A leucine on a helix near the target's N-terminus lay among several side chains of the starting nanobody, with a cluster of charged residues just beyond it. The target was 4198_t:CDS:1 from Acaulospora morrowiae, or possibly one domain of that protein. All structures and outcomes here were predicted by a structural model and, though plausible, remain unverified by experiment.

Target sequence: MEILDTRERLEEATSDEEAKIIQNESEARIERIIKKLSIAFKSKDLSRAKELTVKLQYWYNIRKAAVEWFPGKRAEIQH

Starting nanobody: DVQLQASGGGSVQAGGSLRLSCVASQNISSNHFGGWYRQVPGSQRERVALIYRESTVYAGSVEGRFTISRDNAKNSIYLQMNNLKPEDSAVYYCRASIGRSYWGQGTQVTVSS

Numbering runs sequentially along each chain rather than by an antibody scheme, and residues belong to the binder unless marked as the target's. At the start, CDR2 covered target L4 and Y58, framework R47 paired with target D5 and E8, and CDR3 met target R7, E11 and E12. Each round was compared with the parent sequence, the best design up to that point.

Round 1 made the CDR2 substitution Y52N, which scored below the parent sequence. The tyrosine had rested against target L4, R7, Y58 and I62, whereas the variant could not be placed reliably. A small polar amide was probably a poor partner for this largely nonpolar patch.

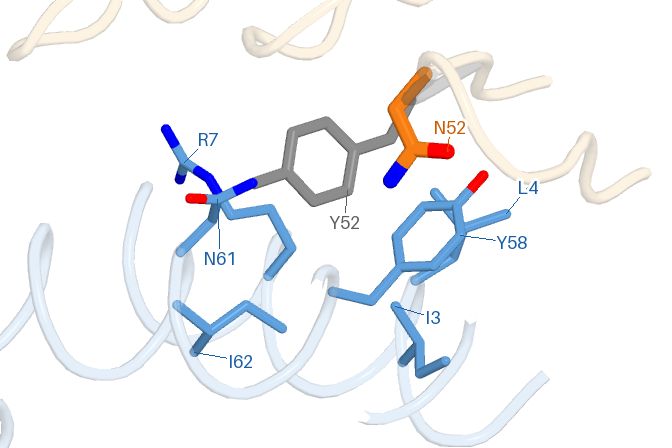
Y52N laid onto the earlier pose near target L4, R7, Y58 and I62, with the old side chain gray, the new one orange and target residues blue. Dashes in these pictures mark polar contacts in a single prediction; only those that persist from model to model count as bonds in the text.

In round 2, L50D scored below the parent sequence. L50, also in CDR2, had lain against target L4 and E8, and without it no dependable pose emerged. Aspartate likely suited neither neighbor, one being hydrophobic and the other negatively charged.

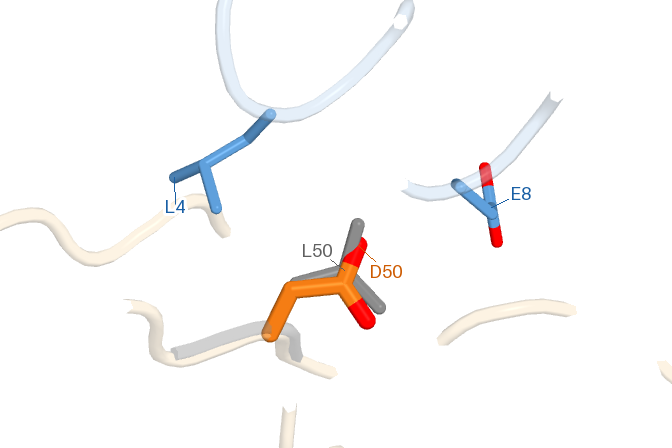
L50D laid onto the earlier pose beside target L4 and E8.

S55L, in round 3, scored above the parent sequence and was carried forward. This CDR2 serine had touched target L4 and hydrogen-bonded to target Y58. Leucine gave up the hydrogen bonds but touched both residues and added target I3, which Y52 now reached too, while R100 met target G72. Covering more nonpolar surface apparently outweighed the lost bonds.

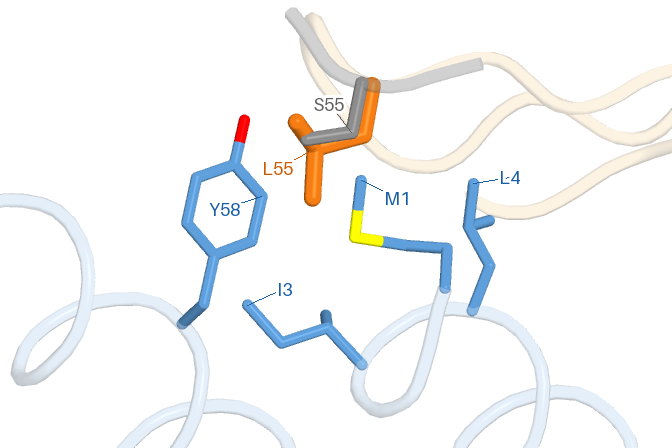
S55L with target M1, I3, L4 and Y58.

Round 4 tested Y52F, and it scored below the parent sequence. Phenylalanine kept all of tyrosine's partners and added target N61, although R100 lost target G72. These contacts offered no clear reason for the decline.

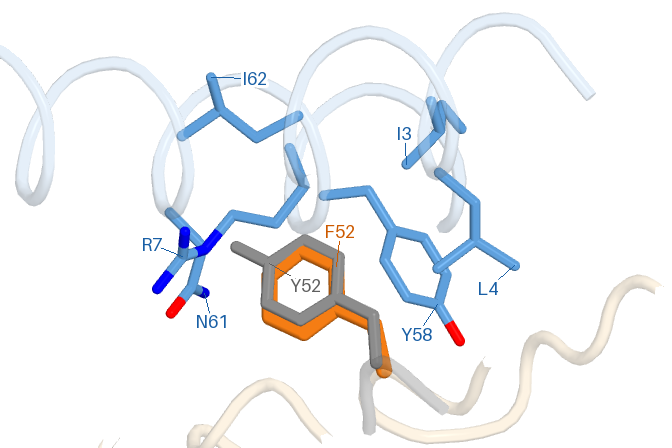
Y52F among target I3, L4, R7, Y58, N61 and I62.

With Y52H, round 5 scored far below the parent sequence. Tyrosine's contacts gave way to an uncertain pose. As with asparagine, a more polar side chain seemed ill suited to the surface around target L4 and I62.

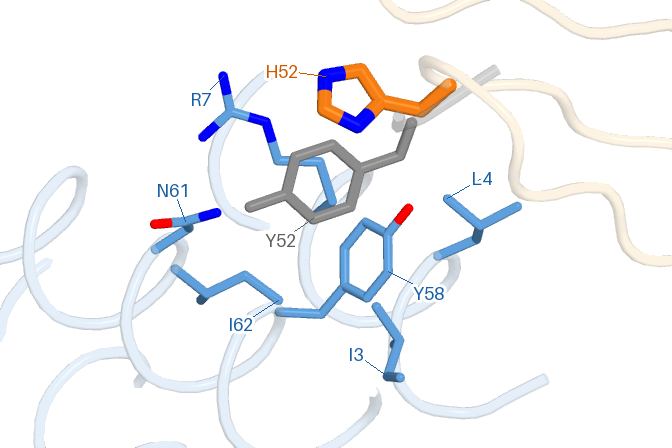
Y52H among target I3, L4, R7, Y58, N61 and I62.

Round 6 combined L55Y with A96V in CDR3 and scored far below the parent sequence. L55 had fitted against target I3, L4 and Y58, while A96 only grazed target E11. The variant had no trustworthy pose. Either larger side chain might have caused crowding, and their effects could not be separated.

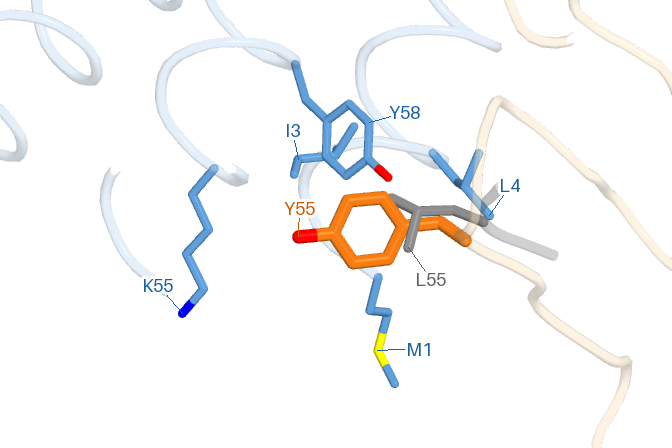
L55Y with target M1, I3, L4, K55 and Y58.

The pair V57W and G99Y scored below the parent sequence in round 7. In CDR2, position 57 exchanged target L4 for M1, and in CDR3 the tyrosine reached target R74 where glycine had had no steady partner. R47 gained packing against target E8, but L50, R95 and R100 lost theirs against target E8, E11 and G72, respectively. The added bulk may have shifted the interface, with neither substitution clearly responsible.

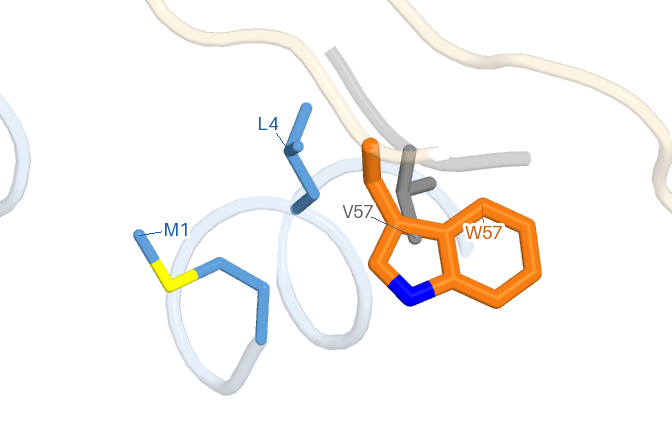
V57W beside target M1 and L4.

Round 8 introduced R53Y and V57L, which together scored above the parent sequence and were both retained. In CDR2, Y53 preserved arginine's contact with target Y58 and added packing and a hydrogen bond with target N61. L57 extended valine's reach from target L4 to M1. The new contacts plausibly made up for Y52 losing target I3 and Y58, and for E54 losing its backbone hydrogen bond to the latter. Neither substitution was tested alone.

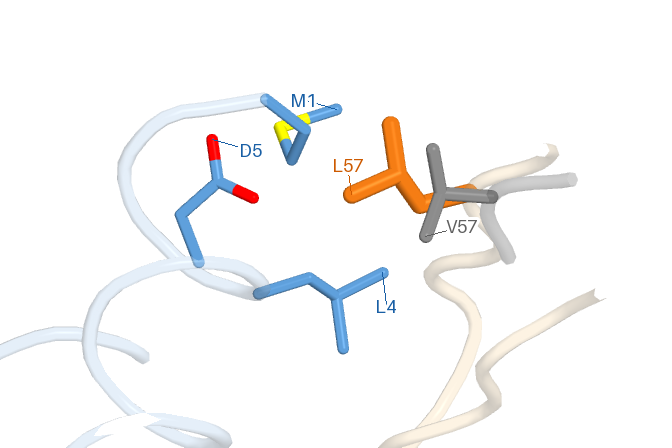
V57L beside target M1, L4 and D5.

In round 9, T56H with L57F scored far below the parent sequence. Position 56 in CDR2 remained at the fringe of target L4, and phenylalanine merely brushed target M1 and L4, where leucine had packed. L50 also lost target L4, though Y52 regained target I3. One or both rings may have disturbed the seating of the loop.

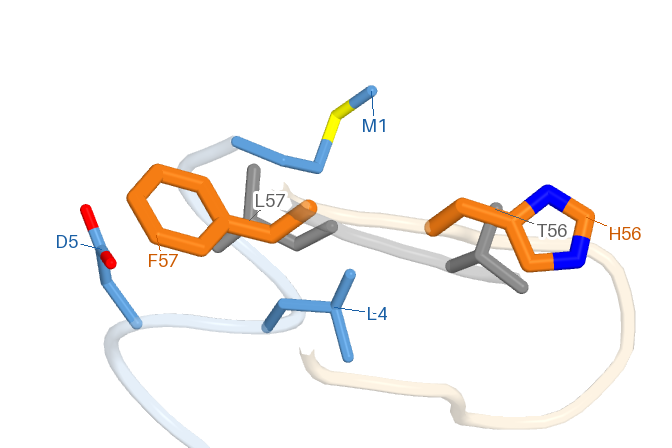
L57F and T56H near target M1, L4 and D5.

T56V alone scored about level with the parent sequence in round 10 and was not kept. Threonine had hardly touched target L4, and the similarly sized valine only skimmed target M1 and L4. R95 lost its hydrogen bond to the target E11 backbone at no evident cost.

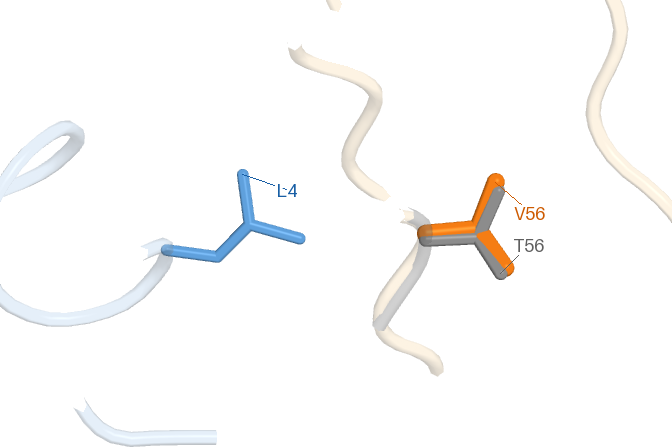
T56V near target L4.

Round 11 made I51M in CDR2 and scored much like the parent sequence, which stayed in place. Both side chains had only marginal contact with target L4. Y52 and E54 recovered their contacts with target Y58, while R95 and S97 lost hydrogen bonds to target E11 and R7, respectively, so gains and losses may have cancelled.

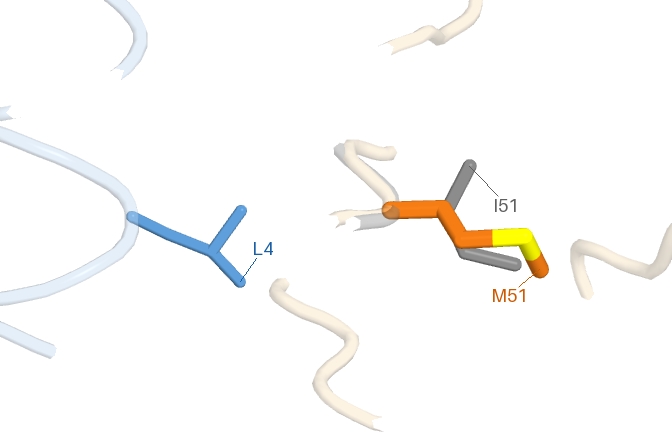
I51M near target L4.

L57E scored below the parent sequence in round 12. Glutamate still lay against target M1 and L4 and even hydrogen-bonded to the backbone of the former. However, it brought a negative charge close to target D5, and repulsion probably outweighed the new bond.

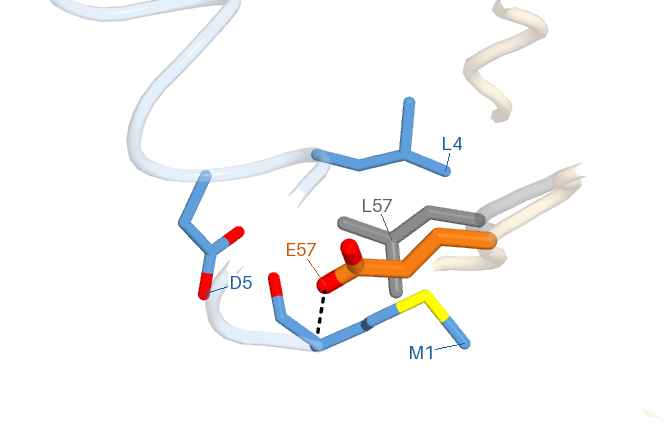
L57E beside target M1, L4 and D5.

Round 13, with T56W, scored below the parent sequence. Like threonine, tryptophan scarcely reached target L4, so its large ring gained no useful contact. Why it did harm was not apparent from the interface.

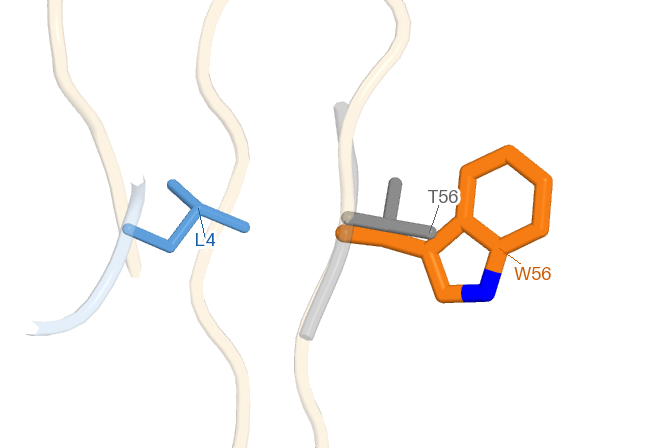
T56W near target L4.

In round 14, the CDR3 substitution S101D scored below the parent sequence. Serine had hydrogen-bonded to target E11 and rested against target E11 and R74. Aspartate kept the R74 contact and the backbone pairing with target K73 and A75, but replaced the bond to target E11 with a close approach of like charges, the likely cause of the drop.

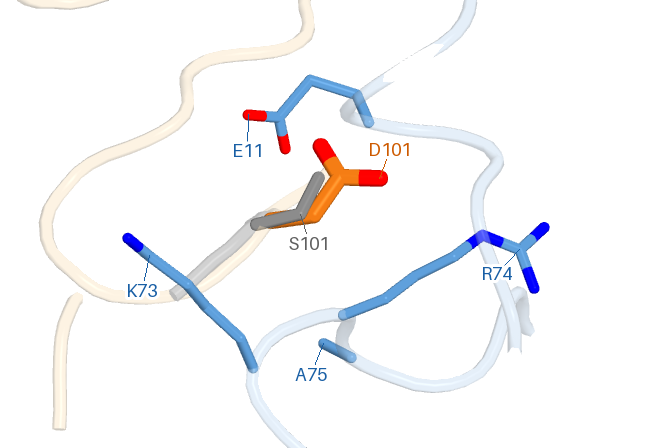
S101D with target E11, K73, R74 and A75.

R95F, also in CDR3, scored far below the parent sequence in round 15. Arginine had packed against target E11, hydrogen-bonded to its backbone and formed a salt bridge with target E12. Phenylalanine could supply neither polar interaction, and the pose became unreliable. The positive charge thus seemed valuable despite its proximity to target R74.

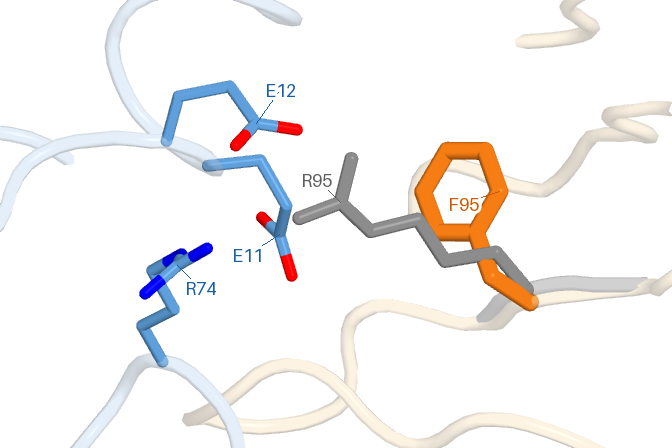
R95F laid onto the earlier pose near target E11, E12 and R74.

Round 16 tried L57G, which scored roughly even with the parent sequence and was not adopted. Contact with target M1 and L4 nearly vanished, Y52 lost target L4, S101 lost its backbone bond to target K73, and R95 no longer sat close to target R74. Leucine's packing at position 57 therefore appeared dispensable, hinting that R53Y had mattered more in round 8.

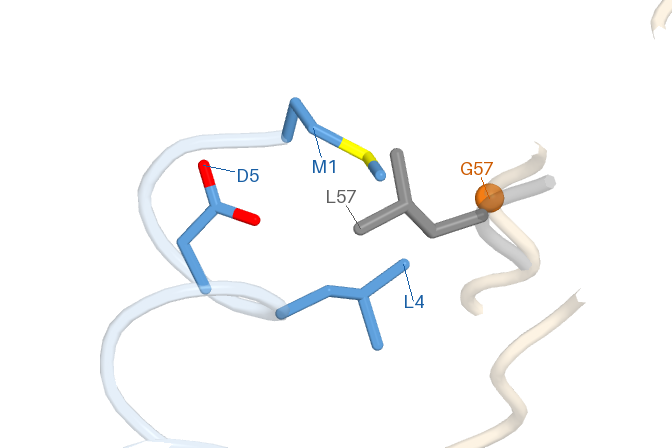
L57G beside target M1, L4 and D5.

S101E, in round 17, scored below the parent sequence. Glutamate touched target E11, R74 and A75 and made hydrogen bonds to the target loop's backbone. Like aspartate, however, it traded serine's bond to target E11 for probable repulsion, and R95 also lost its bond to that residue's backbone.

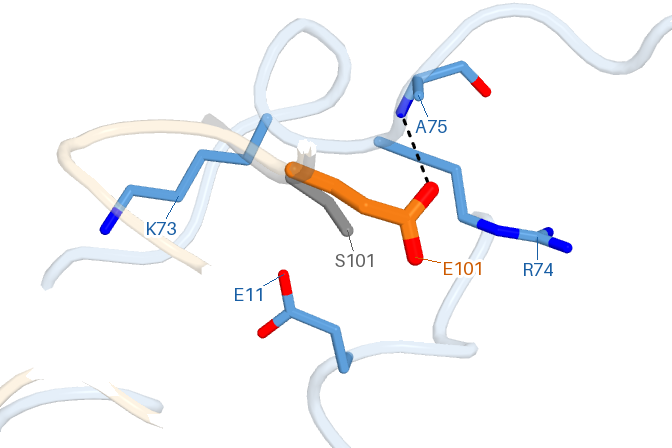
S101E with target E11, K73, R74 and A75.

In round 18, E54D scored on a par with the parent sequence, so E54 remained. This CDR2 glutamate had only grazed target Y58, and the shorter aspartate hydrogen-bonded to it. An extra bond at this probably exposed position brought no clear benefit.

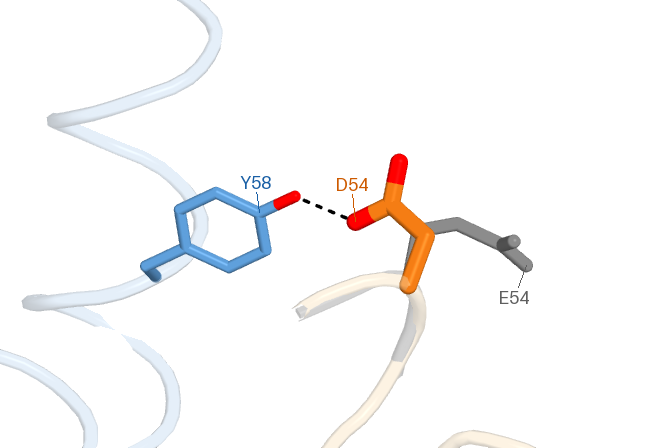
E54D beside target Y58.

Round 19 made Y52L, which scored above the parent sequence and was kept. Tyrosine had been touching target L4, R7 and I62, whereas leucine touched target L4 and N61. Nearby, N31 in CDR1 gained a backbone hydrogen bond to target N61, Y53 reached target Q57, and E54 hydrogen-bonded to target Y58, although S101 lost its packing against target E11. A compact hydrophobic side chain may have let the loops settle closer to the target helix. The parent sequence had changed since the other substitutions at position 52, so the comparison with them was indirect.

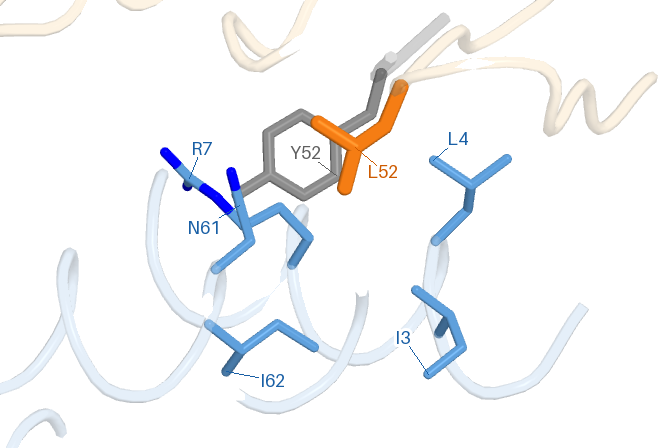
Y52L among target I3, L4, R7, N61 and I62.

The best design carried Y52L, R53Y, S55L and V57L, all in CDR2. It scored far above the starting nanobody, and its interface was predicted with moderate confidence.

Final sequence: DVQLQASGGGSVQAGGSLRLSCVASQNISSNHFGGWYRQVPGSQRERVALILYELTLYAGSVEGRFTISRDNAKNSIYLQMNNLKPEDSAVYYCRASIGRSYWGQGTQVTVSS

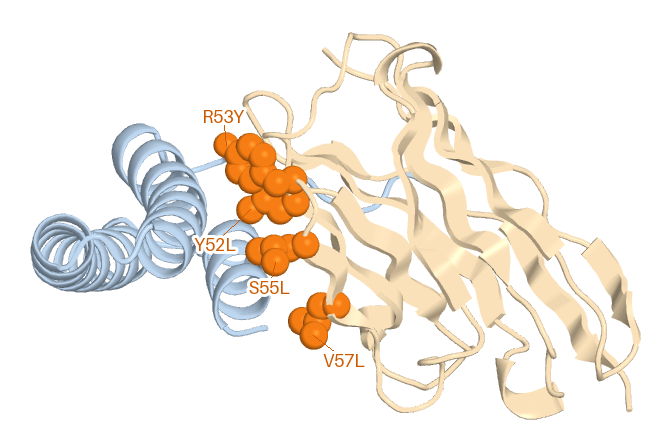
The final complex, with the target pale blue, the binder pale orange and side chains that differ from the start as orange spheres.

Overall, the predictions favored moderately sized hydrophobic side chains over the target's I3, L4 and Y58 patch, supplied by leucines at binder positions 50, 52 and 55. Tyrosine at 53 appeared to suit target N61, although it was never tested alone. On the acidic stretch, they favored arginine at 95 facing target E12 and a neutral hydrogen-bond donor such as serine at 101 facing target E11. R47 against target D5 and E8, F33 along the same helix and W103 against the target's C-terminal loop also contributed contacts but were never varied.

Positions 51, 54 and 56 tolerated conservative substitutions, and 57 tolerated even glycine. The predictions argued against acidic side chains at 50, 57 and 101, each near a target carboxylate, and against asparagine, histidine or phenylalanine at 52. They also disfavored new aromatic rings at 55 to 57, though most of that evidence came from paired substitutions.